The target is RNA pyrophosphohydrolase from Sulfurovum sp.

Target sequence: MQNKKSYRPNVAAVILSSKYPEKCEFFVAHRTDIRNAWQFPQGGIDEGETPEDALYRELLEEIGCNNVEILGEFPEWITYDFPKTARGKVYPFDGQTQKYFLVRLKEEAQINLQAFEIPEFKEYTFVKYDELFQKVTYFKRKVYRRVIDHFIKEGLI

Starting binder: MELLKKVTVRLDGEILDISFYTDGIVIFEDENGNEYVDEMEPGFTPEDFLEILKQDPNFELLKQ

The two are predicted to dock like this:
Amino acid sequence: MQNKKSYRPNVAAVILSSKYPEKCEFFVAHRTDIRNAWQFPQGGIDEGETPEDALYRELLEEIGCNNVEILGEFPEWITYDFPKTARGKVYPFDGQTQKYFLVRLKEEAQINLQAFEIPEFKEYTFVKYDELFQKVTYFKRKVYRRVIDHFIKEGLI
Amino acid sequence: MELLKKVTVRLDGEILDISFYTDGIVIFEDENGNEYVDEMEPGFTPEDFLEILKQDPNFELLKQ
């Protein structure tokens, strides 16, 4: 029997500041629970949600604001497999798959990391392209660079 | 938290030390001593995490 792999669905947001295009700076946030851990907002897609539904919900939950303009999305789902030795630990999924959106904060957007009872992030900043890759972990850098370089190549940034 | 494993790798041409800790914390240290922190999926071992990294053709496990 051909086994179809099952992937945990997730969205992630590349967020440009409201000053784009005058300033080309990216939102990056520091995890509450892990020191020196910077990343983009991301979260699971719930049953019955479209990726766009999940994007707006996750932004509201994680940064207290979903007042954004969607500029584009990465054309592929970015997928990685969990190793076979870990399958029982992440049941029922064989891996994770992520849809990346490019968004810009609207001028009226007000970030509030404390909007929800258990904050995902404790601090945020806006950084230029090169500084972004100096802040995030090496695992995330490769995916973030691939996604952002695509948006630049397509003229969306 | 306690150190479980430390390896040296090459990733995208850079040499990094990767240290794995009991609480699922993973620390990447570059040649300048800068630290970058990530988190494993709950219950993953260092070997589980490394198998994910090995899916990258630009990843090479060096000695240790």

Every structure and every effect on binding here is a computed prediction, not a measurement.

## Trial 1: Ile27Asp and Leu53Val

Q: The binder's strand residue Ile27 grazes target Arg35, and its helix residue Leu53 rests on target Phe139. What do Ile27Asp and Leu53Val do to binding?

A: They are predicted to impair it, so the start remains the reference, our best design so far. No reliable pose emerges. Either the added charge or the shorter side chain could be responsible.

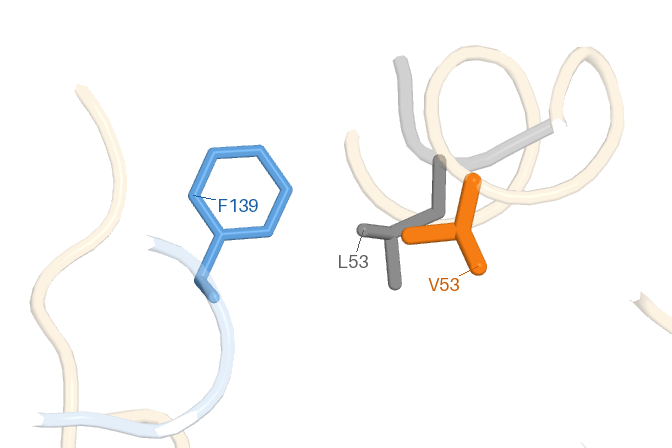
Leu53Val beside target Phe139, with the old side chain gray, the new one orange and target residues blue. Here and below, any dashes link polar atoms that lie close in one sampled model; the text goes by what most predictions agree on, which may be fewer bonds.

## Trial 2: Leu53Phe

Q: Leu53 lies against target Phe139. Is Leu53Phe helpful, harmful or neutral?

A: Neutral, by prediction, so leucine stays. Phenylalanine makes the same contact, apparently trading one hydrophobic partner for another.

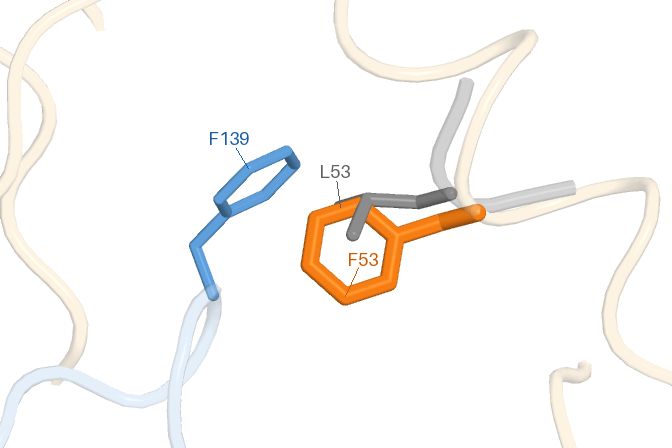
Leu53Phe beside target Phe139.

## Trial 3: Asp38Trp

Q: Strand residue Asp38 hydrogen-bonds to target Thr137 and forms a salt bridge with target Lys140. If we make Asp38Trp, do we lose affinity?

A: Yes, predicted affinity falls, and we keep aspartate. The variant has no dependable pose. A bulky, uncharged ring probably fits this polar spot poorly.

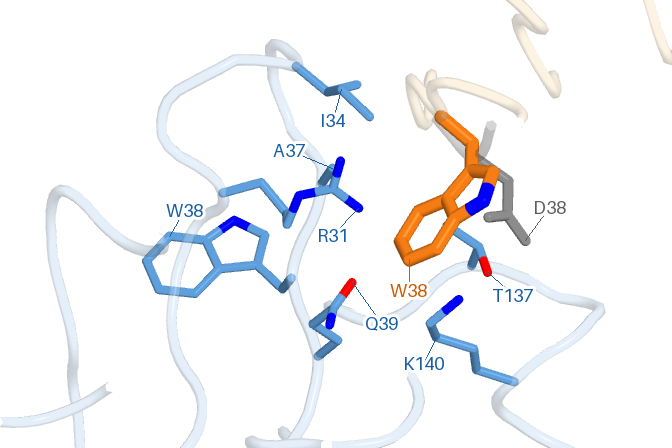
Asp38Trp laid onto the earlier pose, near target Arg31, Thr137 and Lys140.

## Trial 4: Glu39Asp and Glu41Asp

Q: Strand residue Glu39 pairs with target Arg31, while loop residue Glu41 pairs with target Arg8 and touches target Phe82. Is shortening both to aspartate a gain or a loss?

A: Seemingly neither in the prediction, so the reference stands. Asp39 keeps its salt bridge, while Asp41 loses its own and only brushes the target. Retaining both negative charges may be enough.

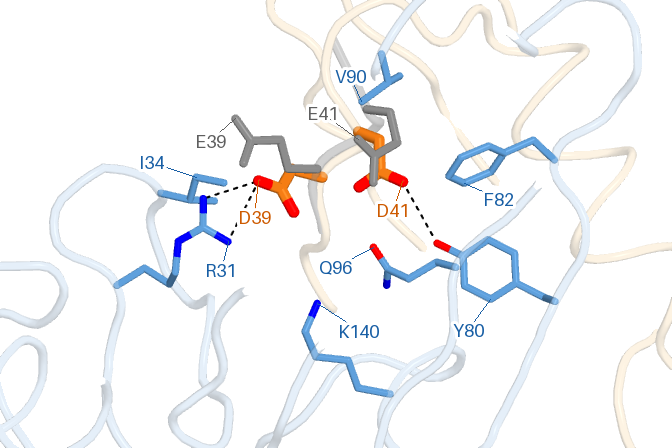
Glu39Asp and Glu41Asp near target Arg31, Ile34 and Phe82.

## Trial 5: Leu11Trp

Q: Leu11, in the first strand, has no lasting target contact. How does Leu11Trp affect binding?

A: It improves predicted binding and enters the reference. Trp11 reaches target Tyr138, likely because its broad ring spans a gap that leucine cannot. Binder Asp38 also gains hydrogen bonds to the target backbone, while losing its bridge to target Lys140.

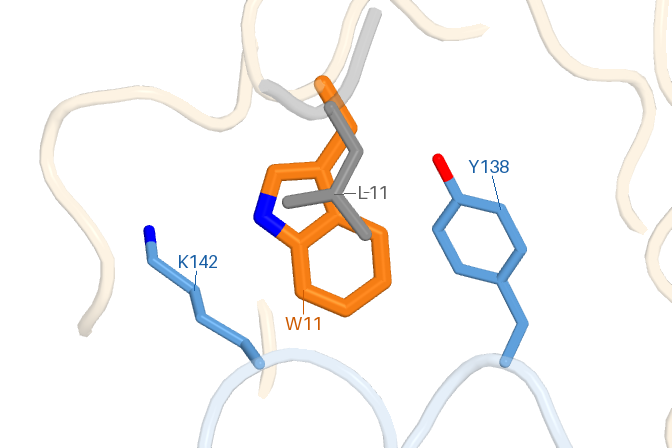
Leu11Trp with target Tyr138 and Lys142.

## Trial 6: Asn58Asp

Q: Loop residue Asn58 just brushes target Lys142. Does Asn58Asp help, hurt or do neither?

A: It helps in the prediction and is carried forward. Asp58 forms a salt bridge with that lysine. The shape hardly changes, so the new negative charge is the likely cause.

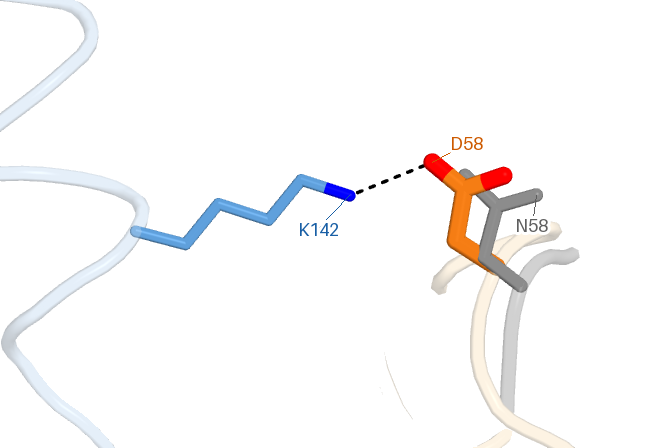
Asn58Asp beside target Lys142.

## Trial 7: Val37His

Q: Strand residue Val37 sits against target Ile34 and Asn36. Does Val37His cost us affinity?

A: No, predicted affinity holds, and valine stays. His37 hydrogen-bonds with target Arg35, Asn36 and Thr137, but binder Glu35 loses its salt bridge to target Arg35. These changes may cancel.

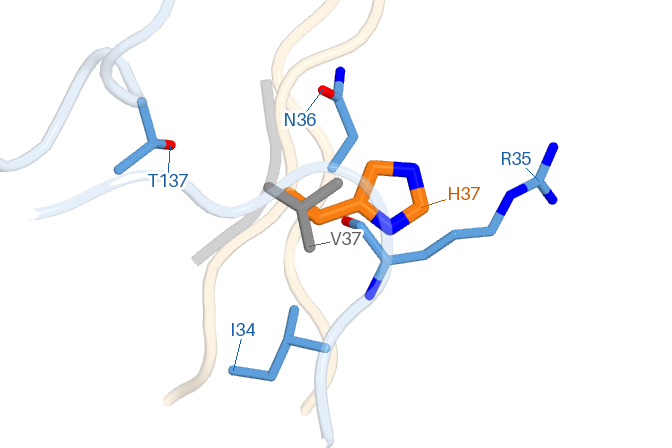
Val37His among target Ile34, Arg35, Asn36 and Thr137.

## Trial 8: Glu35Lys

Q: Strand residue Glu35 pairs with target Arg35, and its backbone hydrogen-bonds to target Asn36. Would you call Glu35Lys a gain or a loss?

A: A predicted loss, so it is dropped. Lys35 finds no stable contact and the pose shifts. The target's arginine plausibly repels the reversed charge.

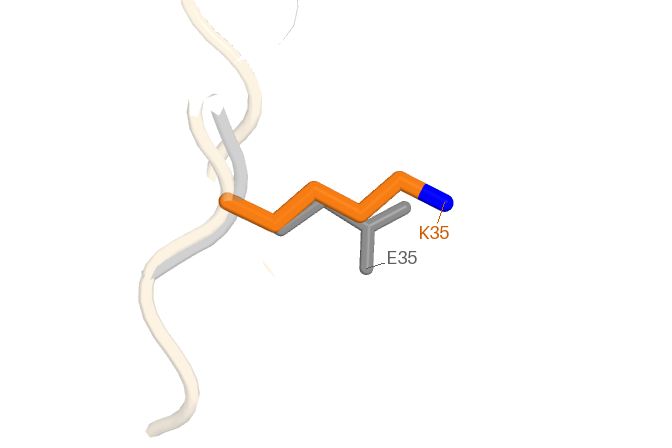
Glu35Lys with the old binder laid onto the new pose, and no target residue close enough to draw.

## Trial 9: Glu39Arg and Phe44Trp

Q: Glu39 pairs with target Arg31, and loop residue Phe44 nestles among target Phe82, Ala86, Lys89 and Val90. What do Glu39Arg and Phe44Trp do to binding?

A: They impair predicted binding, and neither is kept. Arg39 bridges to target Asp33 but faces the like charge of target Arg31. Trp44 trades target Lys89 for Pro83. Repulsion or extra bulk could explain the loss.

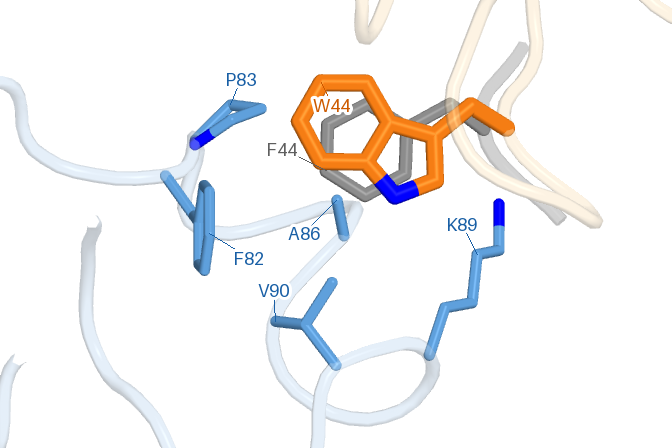
Phe44Trp among target Phe82, Pro83, Ala86, Lys89 and Val90.

## Trial 10: Ile27Gln and Asp38Met

Q: Ile27 skims target Arg35, while Asp38 touches target Thr137 and Phe139 and pairs with Lys140. How do Ile27Gln and Asp38Met rate?

A: They hurt predicted binding badly and are discarded. Gln27 remains peripheral, and Met38 keeps the packing without the salt bridge. Removing the acid may matter, but so may putting a polar residue at 27.

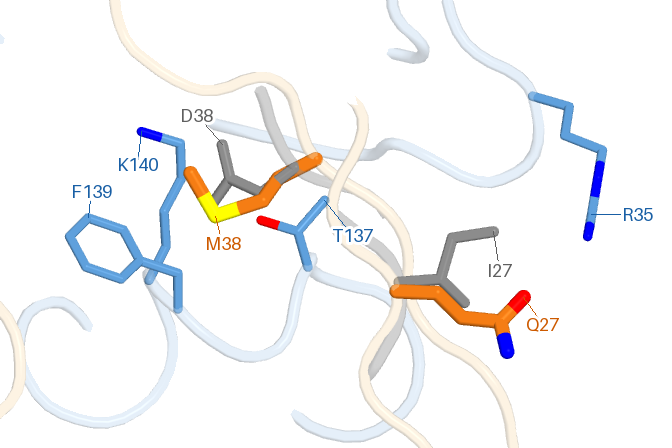
Ile27Gln and Asp38Met near target Arg35, Thr137, Phe139 and Lys140.

## Trial 11: Asp58Glu

Q: Asp58 pairs with target Lys142. If we make Asp58Glu, do we lose affinity?

A: No, predicted affinity is kept, and aspartate stays. Glu58 only grazes the lysine, which suggests that nearby negative charge matters more than an exact salt bridge.

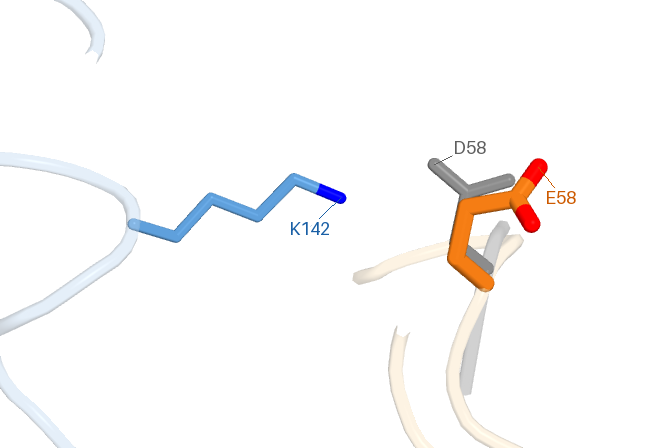
Asp58Glu beside target Lys142.

## Trial 12: Tyr36Trp

Q: Strand residue Tyr36 leans on target Tyr138. Is Tyr36Trp a gain or a loss?

A: A predicted gain, giving a new reference. Trp36 keeps that contact, lies against target Arg141 and hydrogen-bonds to the backbone of target Gln134. Its larger ring and NH donor probably both contribute. Next door, binder Val37 gains a backbone hydrogen bond with target Asn36.

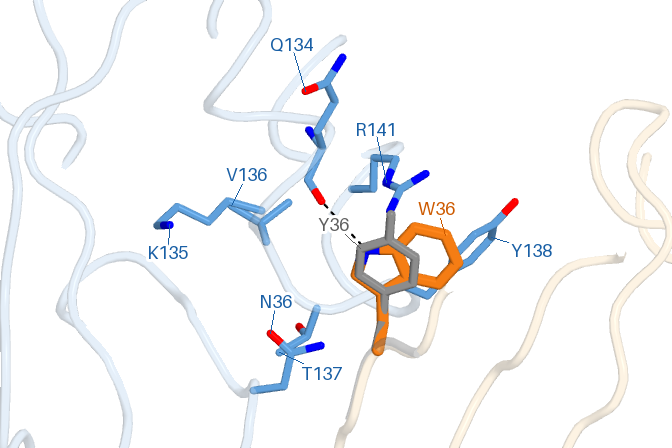
Tyr36Trp with target Gln134, Tyr138 and Arg141.

## Trial 13: Glu35Leu and Asp48Phe

Q: Glu35 pairs with target Arg35, while helix residue Asp48 hydrogen-bonds to target Thr85 and pairs with target Lys89. How does binding respond to Glu35Leu and Asp48Phe?

A: It is predicted to weaken sharply, so both acids stay. Leu35 loses steady contact, and Phe48 packs against target Phe82, Pro83, Ala86 and Tyr91. That packing apparently cannot repay the lost polar bonds, though the blame cannot be divided.

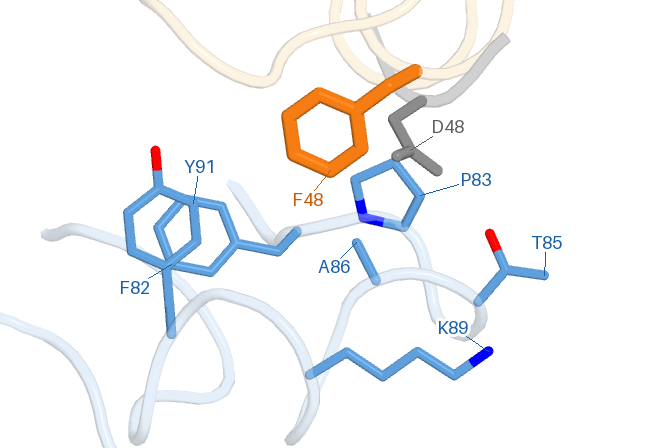
Asp48Phe near target Phe82, Thr85, Lys89 and Tyr91.

## Trial 14: Glu41Ile

Q: Glu41 bridges to target Arg8 and touches target Phe82. Is Glu41Ile helpful, harmful or neutral?

A: Very harmful, by prediction, and we leave it behind. Ile41 retains only the Phe82 contact. Since aspartate lost the same bridge harmlessly in trial 4, the problem is probably the missing charge or isoleucine's branched, greasy shape.

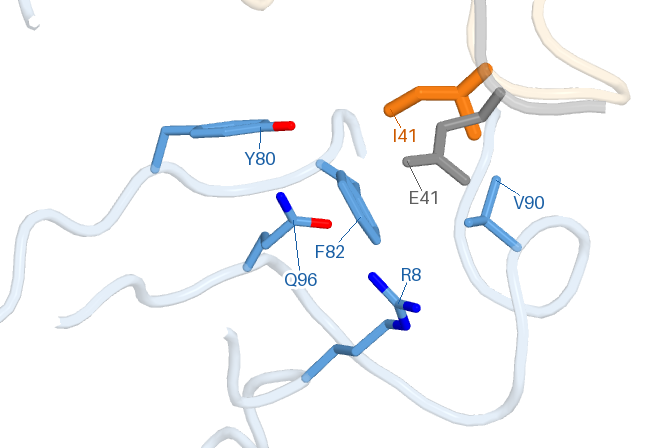
Glu41Ile near target Arg8 and Phe82.

## Trial 15: Leu53Phe

Q: Leu53 still rests on target Phe139. If we make Leu53Phe in the current reference, do we lose affinity?

A: Yes, predicted affinity falls steeply, so leucine stays. Phe53 touches target Phe139, but binder Asp38 and Phe49 lose contact with it. This replacement was neutral in trial 2, so the two tryptophans added since may leave less room for another ring.

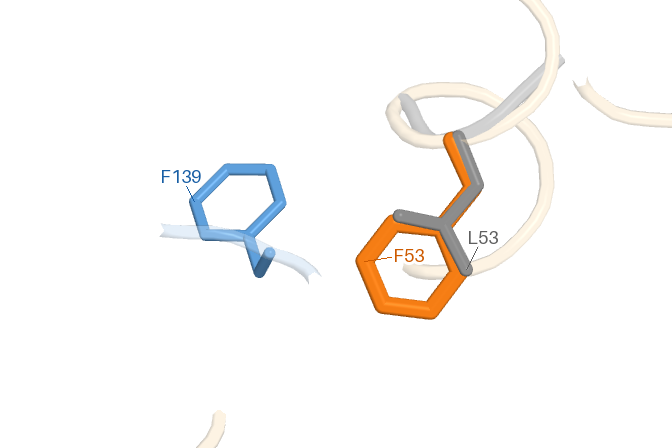
Leu53Phe next to target Phe139.

## Trial 16: Glu14Asn

Q: Strand residue Glu14 hydrogen-bonds to target Tyr138. Would Glu14Asn be a gain or a loss?

A: The prediction is a wash, leaving the reference unchanged. Asn14 makes the same hydrogen bond, which seems not to need a charge.

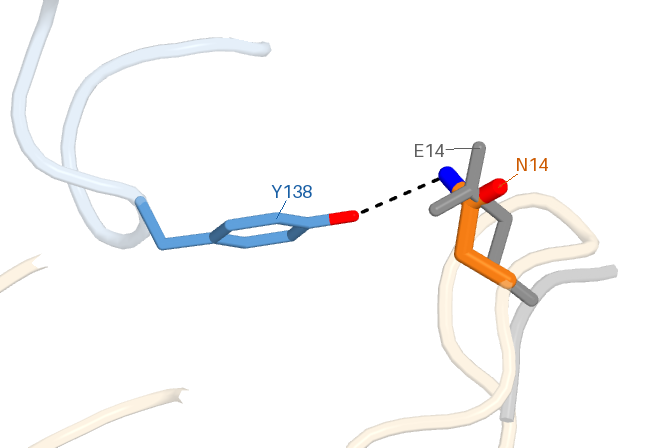
Glu14Asn beside target Tyr138.

## Trial 17: Asp56Asn

Q: Loop residue Asp56 lies against target Lys142 in a salt bridge. What does Asp56Asn do to binding?

A: It impairs predicted binding and is set aside. Asn56 makes only glancing contact with the lysine. This mirrors trial 6, again suggesting that the lysine favors acidic neighbors.

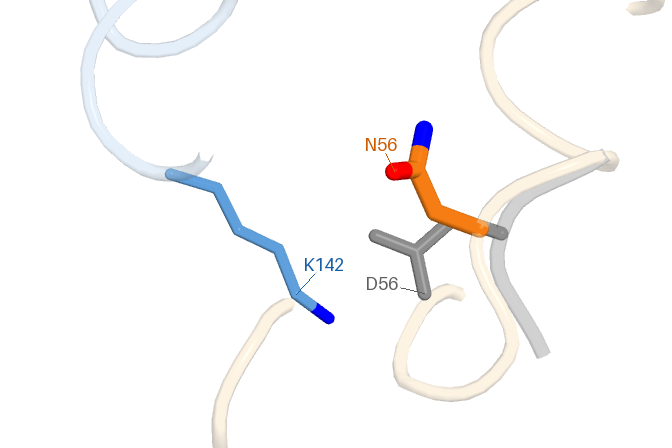
Asp56Asn beside target Lys142.

## Trial 18: Glu14Asn and Asp48Glu

Q: Glu14 hydrogen-bonds to target Tyr138, while Asp48 bonds to target Thr85 and Lys89 and touches Pro83 and Ala86. Do Glu14Asn and Asp48Glu help, hurt or do neither?

A: They help in the prediction, and both are kept. Asn14 preserves its hydrogen bond. Glu48 retains aspartate's contacts, adding packing against target Thr85 and a hydrogen bond to the backbone of target Ala86. Glu14Asn alone was neutral, so the longer reach at 48 likely brings the gain.

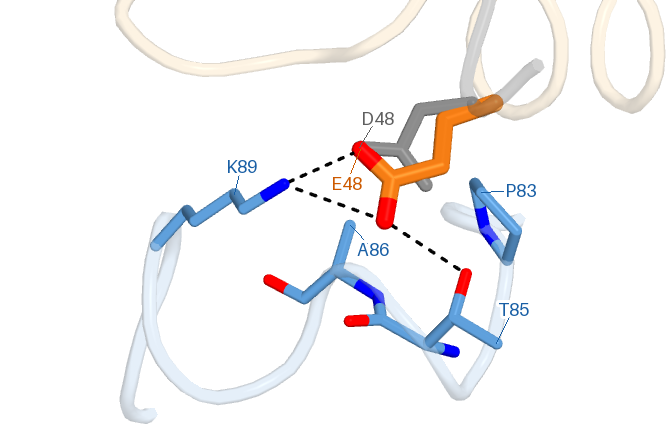
Asp48Glu with target Pro83, Thr85, Ala86 and Lys89.

## What the target wants

The best design carries Leu11Trp, Glu14Asn, Tyr36Trp, Asp48Glu and Asn58Asp, and is predicted to bind far better than the start.

Final binder: MELLKKVTVRWDGNILDISFYTDGIVIFEDENGNEWVDEMEPGFTPEEFLEILKQDPDFELLKQ

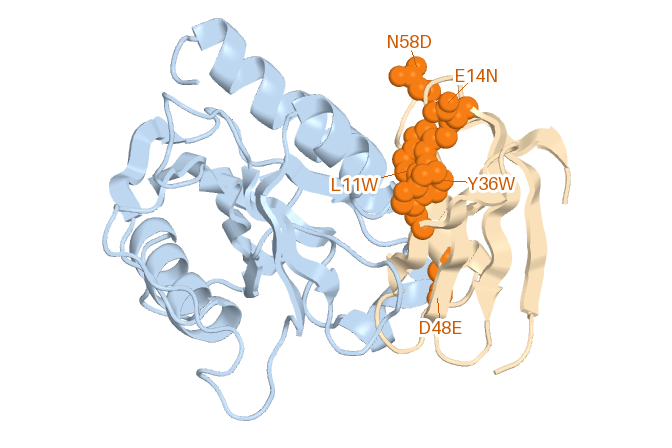
The final complex, with the target pale blue, the binder pale orange and side chains that differ from the start as orange spheres.

The predictions favor large aromatic rings around target Tyr138 and Phe139, supplied by tryptophans at binder positions 11 and 36. Alongside them, position 53 does better with leucine than phenylalanine. Binder Phe44 covers a second hydrophobic patch at target Phe82 and Val90.

They also favor acids facing the target's positive charges: binder Glu35 at Arg35, Glu39 at Arg31, Glu41 at Arg8, Glu48 at Lys89, and Asp56 and Asp58 at Lys142. Length seems flexible at 39, 41 and 58, while glutamate is preferred at 48. Binder Asp38 suits the polar spot by target Thr137, position 14 accepts a neutral hydrogen-bonding partner, and 37 takes valine or histidine.

Going by the predictions, avoid neutralizing or reversing those acids, with the clearest evidence at 35, 38, 41 and 56. Avoid assuming, too, that a bulky replacement tolerated in one design will still fit once its neighbors grow.